# Minibinder substitutions against spermidine acetyltransferase

Target, spermidine acetyltransferase from the Bacteroidota/Chlorobiota group: MKIELKEVTADNLGKISKLKVKESQQDFVAPNAYSVAQSKFYPTWICLAAYAGEEPVGFTMYGIDDADKTVWIIRMMIDGNHQGKGYGRQILTLAVEHIKNSHNCNEVFLSFVPGNDTAKRLYESFGFKDTGRVEEGEIVYRLQL

Starting minibinder, 72 residues: MDELTGEQFEILLTMVGDDIDPEVFKMVLRLIAKKYSKERVQEIKEGLEKEVDTETEYWKEVAKEFEKVLSQ

The site comprised the target's helical residues L13, G14, S17, K18, A33, Y34, V36, A37, Q38, K40 and F41, with A10, P31 and Y42 in loops. The binder approached it with its first two helices. Every verdict on binding came from a prediction of the interface, and the structures too were computed, not measured.

## M to F at position 27

In the binder's second helix, M27 rested against the target's Y34. The F mutant was predicted to perform far worse than the running best, then the starting design. No reliable bound arrangement emerged. A rigid ring may not have fitted where flexible methionine did.

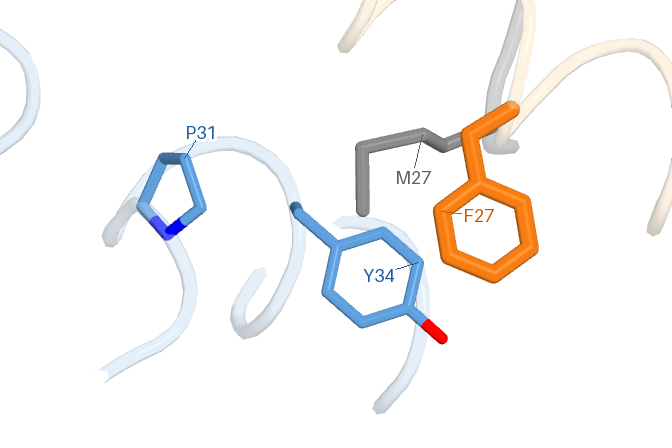
M to F at binder position 27 beside the target's P31 and Y34, with the old side chain gray, the new one orange and target residues blue. These views use one predicted model apiece and draw its polar contacts as dashes; the text counts only contacts that most of the models share.

## L to I at position 31

The binder's L31, also in the second helix, lay against the target's Q38 and F41. Put simply, isoleucine made the modelled binding weaker. It kept those contacts and added the target's Y34, while binder M15 reached target A37 and binder Y36 lost target F41. Branching close to the backbone may have suited this helical position poorly.

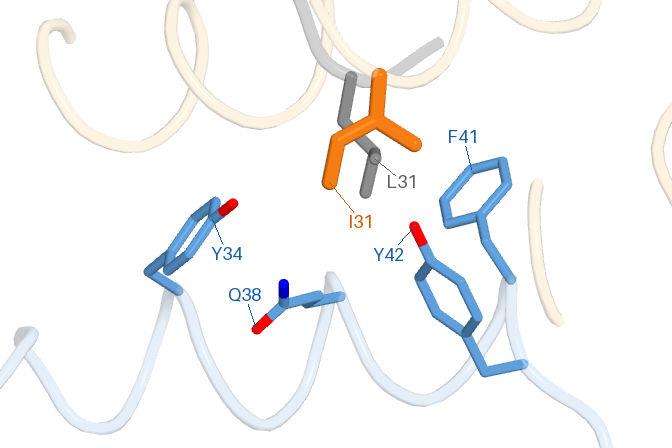
L to I at binder position 31, with the target's Y34, Q38, F41 and Y42.

## V to T at position 24

Earlier in that helix, V24 touched the target's P31, A33 and Y34. Threonine tended to leave predicted binding alone, and valine stayed. T24 held A33 and Y34 but lost P31. Its similar shape probably made the added hydroxyl tolerable.

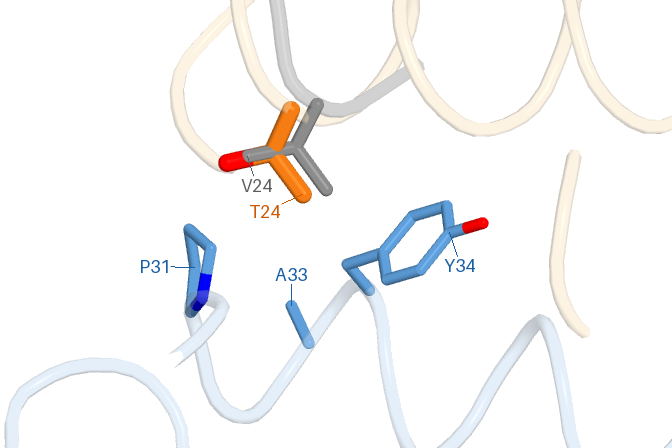
V to T at binder position 24, with the target's P31, A33 and Y34.

## D to A at position 18

The binder's D18, in the first helix, had no lasting contact with the target. The short version for alanine was likely no change in binding, and it was not adopted. A18 made no steady contact either, suggesting that aspartate had contributed little. The salt bridge between binder E7 and target K40 disappeared without evident cost.

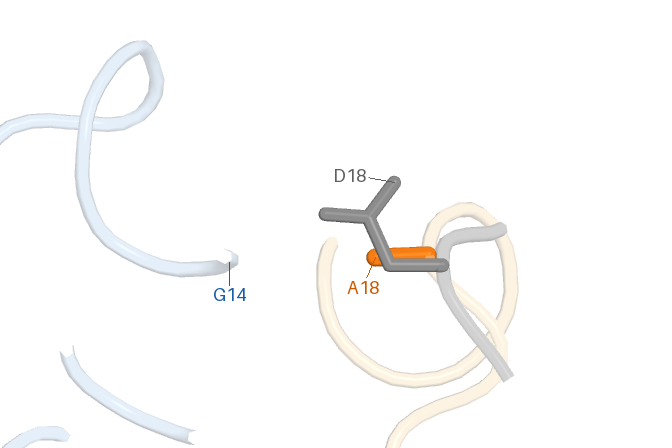
D to A at binder position 18, near the target's G14.

## T to S at position 14

T14, in the binder's first helix, only grazed the target's L13. If tested, the serine mutant was expected to come out behind the running best. S14 had no persistent contact, so threonine's methyl group may have supplied a small but useful hydrophobic touch.

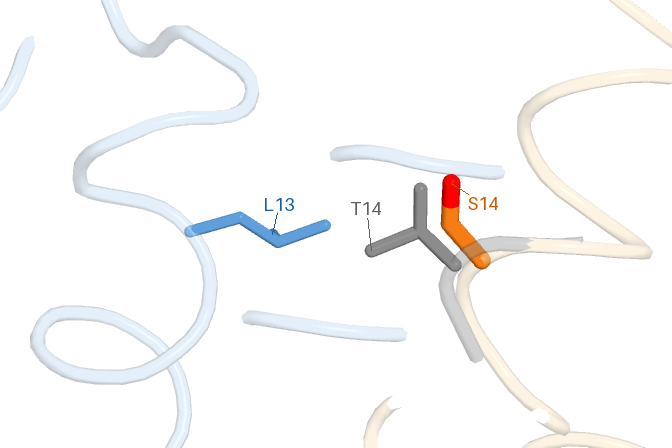
T to S at binder position 14, beside the target's L13.

## L to W at position 31

This substitution replaced the binder leucine lying on the target's Q38 and F41 with a large aromatic residue. The mutant was predicted to perform on par with the running best, and leucine stayed. The binder docked differently, however, with W31 against the target's A30, P31 and Y34. The result therefore did not show that tryptophan fitted the original arrangement.

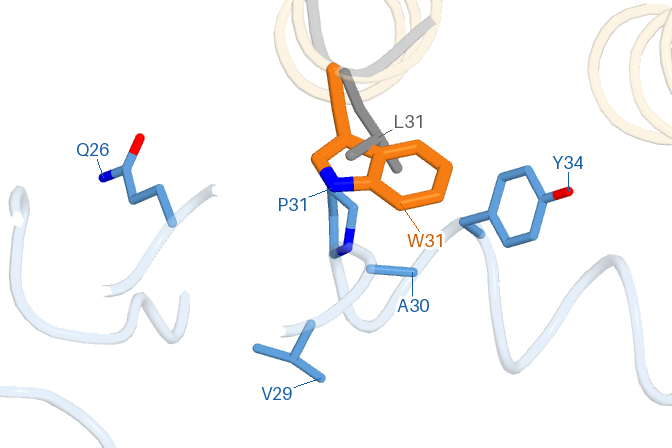
L to W at binder position 31, with the old binder overlaid on the new pose and the target's Q26, V29, A30, P31 and Y34 shown.

## D to E at position 18

The binder's D18, which made no steady contact, was lengthened by one methylene. In the model, this made the binder stick more tightly, and the mutant became the running best. E18 lay against the target's G14 and formed a salt bridge with its K18, although binder E7 lost its bridge to target K40. The extra length probably delivered the charge to a partner that aspartate could not readily reach.

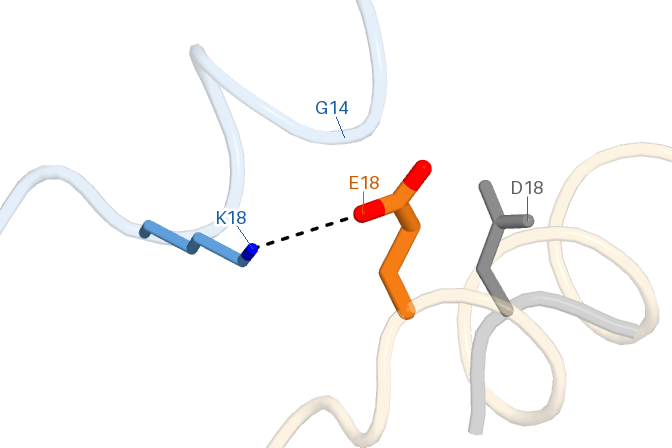
D to E at binder position 18, with the target's G14 and K18.

## E to D at position 57

E57, in the binder's fourth helix, did not engage the target. Aspartate there tended to worsen predicted binding and was dropped. D57 made no steady contact either, so the contacts offered no explanation. Aspartate's lower preference for helices was one possible cause.

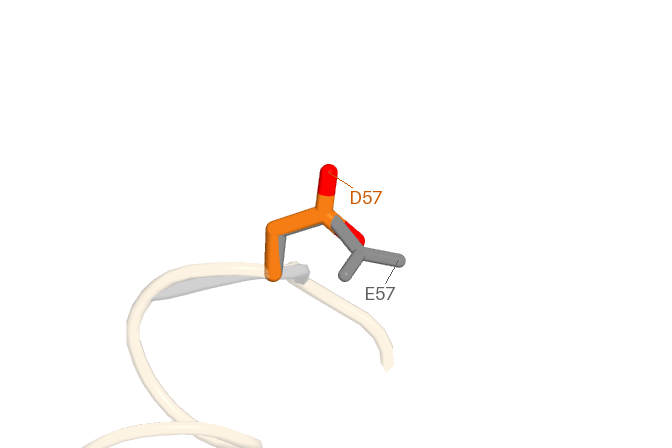
E to D at binder position 57, with the old binder overlaid on the new pose and no target residue close enough to draw.

## E to Q at position 7

In the running best, E7 of the first helix leaned on the target's K40 without a salt bridge. For glutamine, the short version was likely much better binding, and it was carried forward alongside E18. Q7 still lay on K40, while binder L4 gained target K40 and binder V28 gained target A33. Removing a charge that was no longer paired may have let the helices settle more closely, though these modest changes hardly explained the size of the gain.

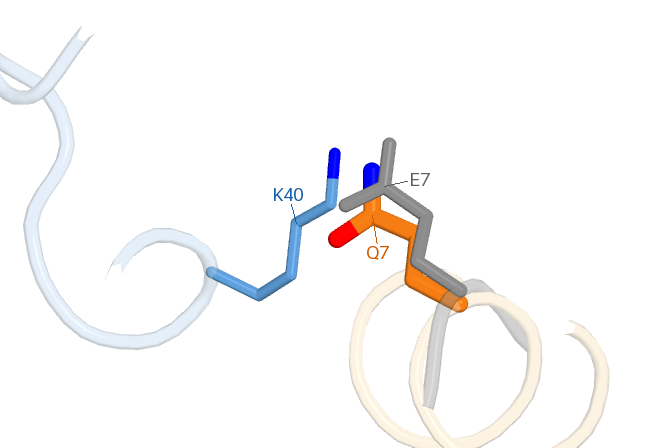
E to Q at binder position 7, beside the target's K40.

## M to V at position 27

The binder's M27 now touched both P31 and Y34 of the target. The valine mutant was expected to finish far behind the running best. As with phenylalanine, the prediction gave no trustworthy docking. With both a bulkier and a shorter hydrophobic residue faring badly, methionine's reach and flexibility seemed to matter more than hydrophobicity alone.

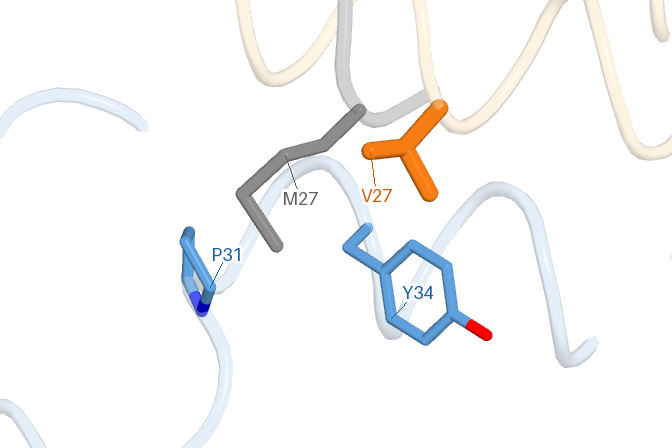
M to V at binder position 27, with the target's P31 and Y34.

## Q to L at position 8

By this stage Q8, in the binder's first helix, contacted the target's A37 and F41 and hydrogen-bonded to the A37 backbone. The leucine mutant was predicted to outperform the running best and took its place. L8 nestled against the target's A37, K40 and F41, while binder V28 lost target A33. Covering this largely nonpolar patch, presumably including the lysine's hydrocarbon stem, appeared to be worth more than the hydrogen bond.

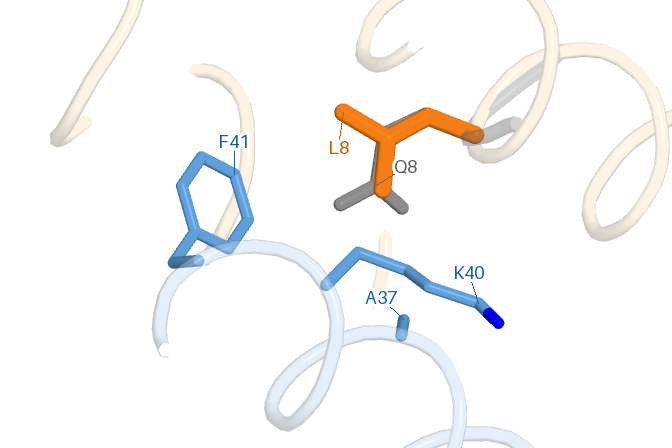
Q to L at binder position 8, with the target's A37, K40 and F41.

## I to F at position 32

I32, in the binder's second helix, had touched the target's F41 at the start but no longer did so consistently. Put simply, phenylalanine loosened the predicted binding. F32 did reach F41, but its bulk may have disturbed the neighbouring packing.

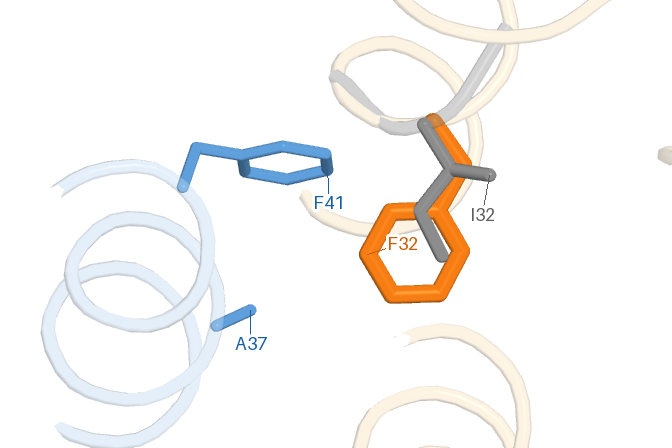
I to F at binder position 32, with the target's A37 and F41.

## K to R at position 35

K35, late in the binder's second helix, lay across the target's F41. Arginine left computed binding about the same and was not kept. R35 retained F41 and added a hydrogen bond to the target's Y42. That bond may have gained little over bonding to water.

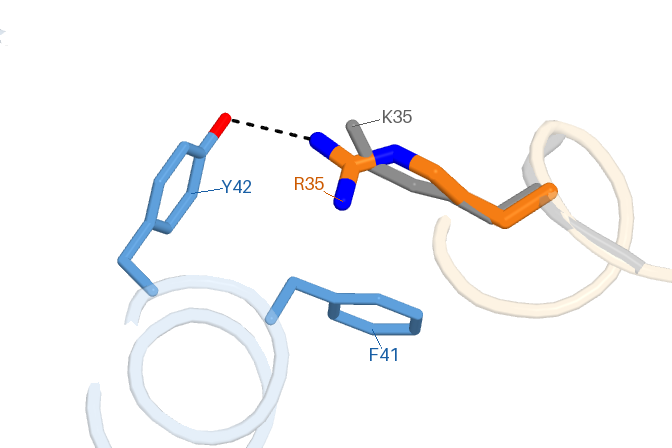
K to R at binder position 35, with the target's F41 and Y42.

## E to P at position 18

The binder's E18 touched the target's G14 and paired with its K18. The verdict on proline was likely far worse binding. P18 had no steady contact, and binder D19 took over the salt bridge to K18. Binder V28 shifted from target A37 to A33, and binder L31 lost target F41. Since alanine had been tolerated in place of aspartate, proline probably did more than remove a charge, perhaps distorting the end of the first helix.

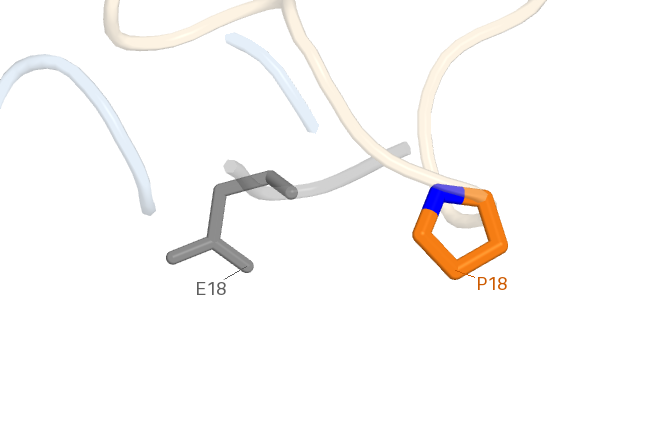
E to P at binder position 18, with the old binder overlaid on the new pose and no target residue near enough to show.

## V to M at position 28

V28, in the middle of the binder's second helix, sat against the target's Y34 and A37. If tested, the methionine mutant was expected to fall far behind the running best. M28 kept both and added the target's A33. Binder M15 also reached target L13 and S17, and binder K35 hydrogen-bonded to target Y42. Despite these additions, the longer side chain may have crowded a space that suited valine.

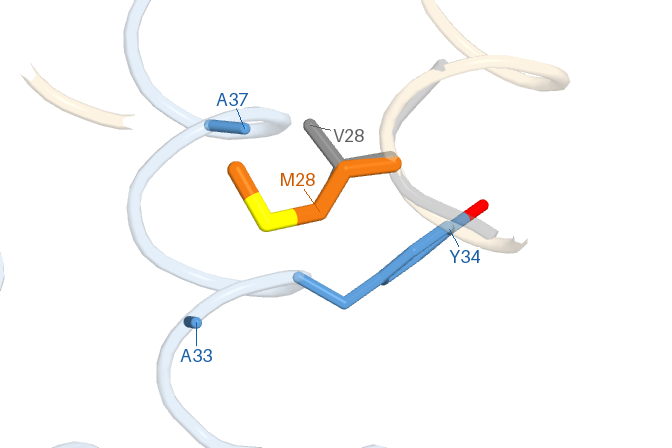
V to M at binder position 28, with the target's A33, Y34 and A37.

## K to E at position 64

K64, in the binder's fourth helix, had no regular partner on the target. The glutamate mutant was predicted to match the running best, and lysine stayed. E64 also remained unengaged, so the reversed charge was probably too remote to matter.

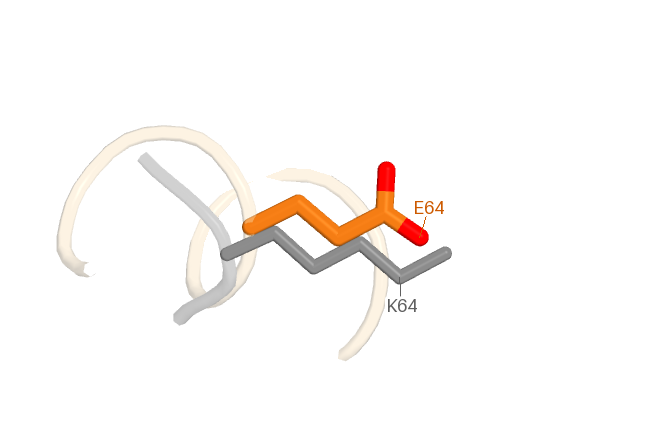
K to E at binder position 64, with no target residue close enough to draw.

## E to R at position 51

E51, in the binder's third helix, likewise lacked a steady contact. With arginine, the binder was modelled to stick much as before, and the running best stood. R51 found no target partner either, which probably explained the indifference.

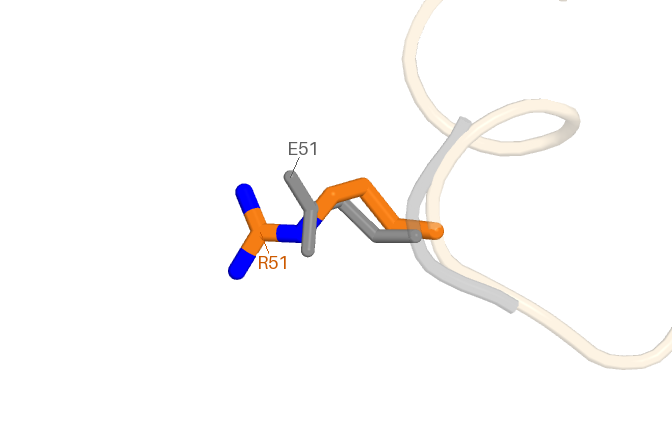
E to R at binder position 51, with no target residue near enough to show.

## The resulting design

The best design carried E to Q at position 7, Q to L at position 8 and D to E at position 18, all in the first helix. Its modelled interface was confident, and its predicted binding was far better than that of the start.

Final sequence: MDELTGQLFEILLTMVGEDIDPEVFKMVLRLIAKKYSKERVQEIKEGLEKEVDTETEYWKEVAKEFEKVLSQ

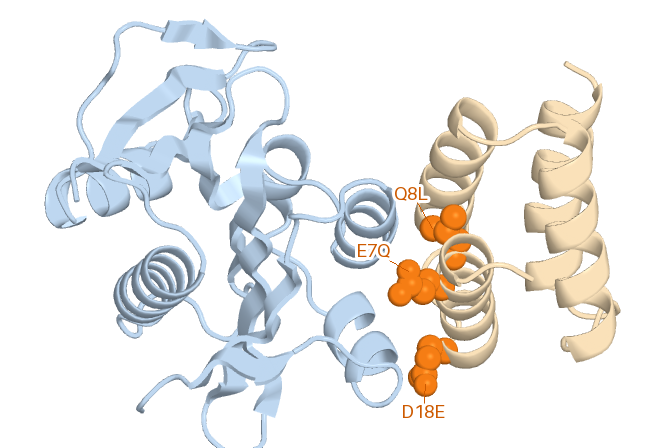
The whole final complex, with the target pale blue, the binder pale orange and the side chains that differ from the start as orange spheres.

## What the predictions favored

The predictions favored nonpolar cover over the target's A37, K40 and F41, supplied by binder L4, L8 and I11, with neutral Q7 beside K40. At the other end of that helix, they favored threonine over serine at position 14, against target L13, and a glutamate at position 18 long enough to pair with target K18.

On the second helix, they favored flexible methionine at position 27 against target P31 and Y34, compact valine at 28 against Y34 and A37, and leucine at 31 spanning Y34 to F41. Binder position 24 accepted valine or threonine, and position 35 lysine or arginine.

The substitutions to avoid, by prediction, were above all phenylalanine or valine at binder position 27, methionine at 28 and proline at 18, followed by isoleucine at 31, phenylalanine at 32 and serine at 14. Away from the site, charge reversals at 51 and 64 were neutral, but aspartate at 57 was disfavored. Added contacts alone were a poor guide to predicted binding, and the fit of each side chain appeared to matter more.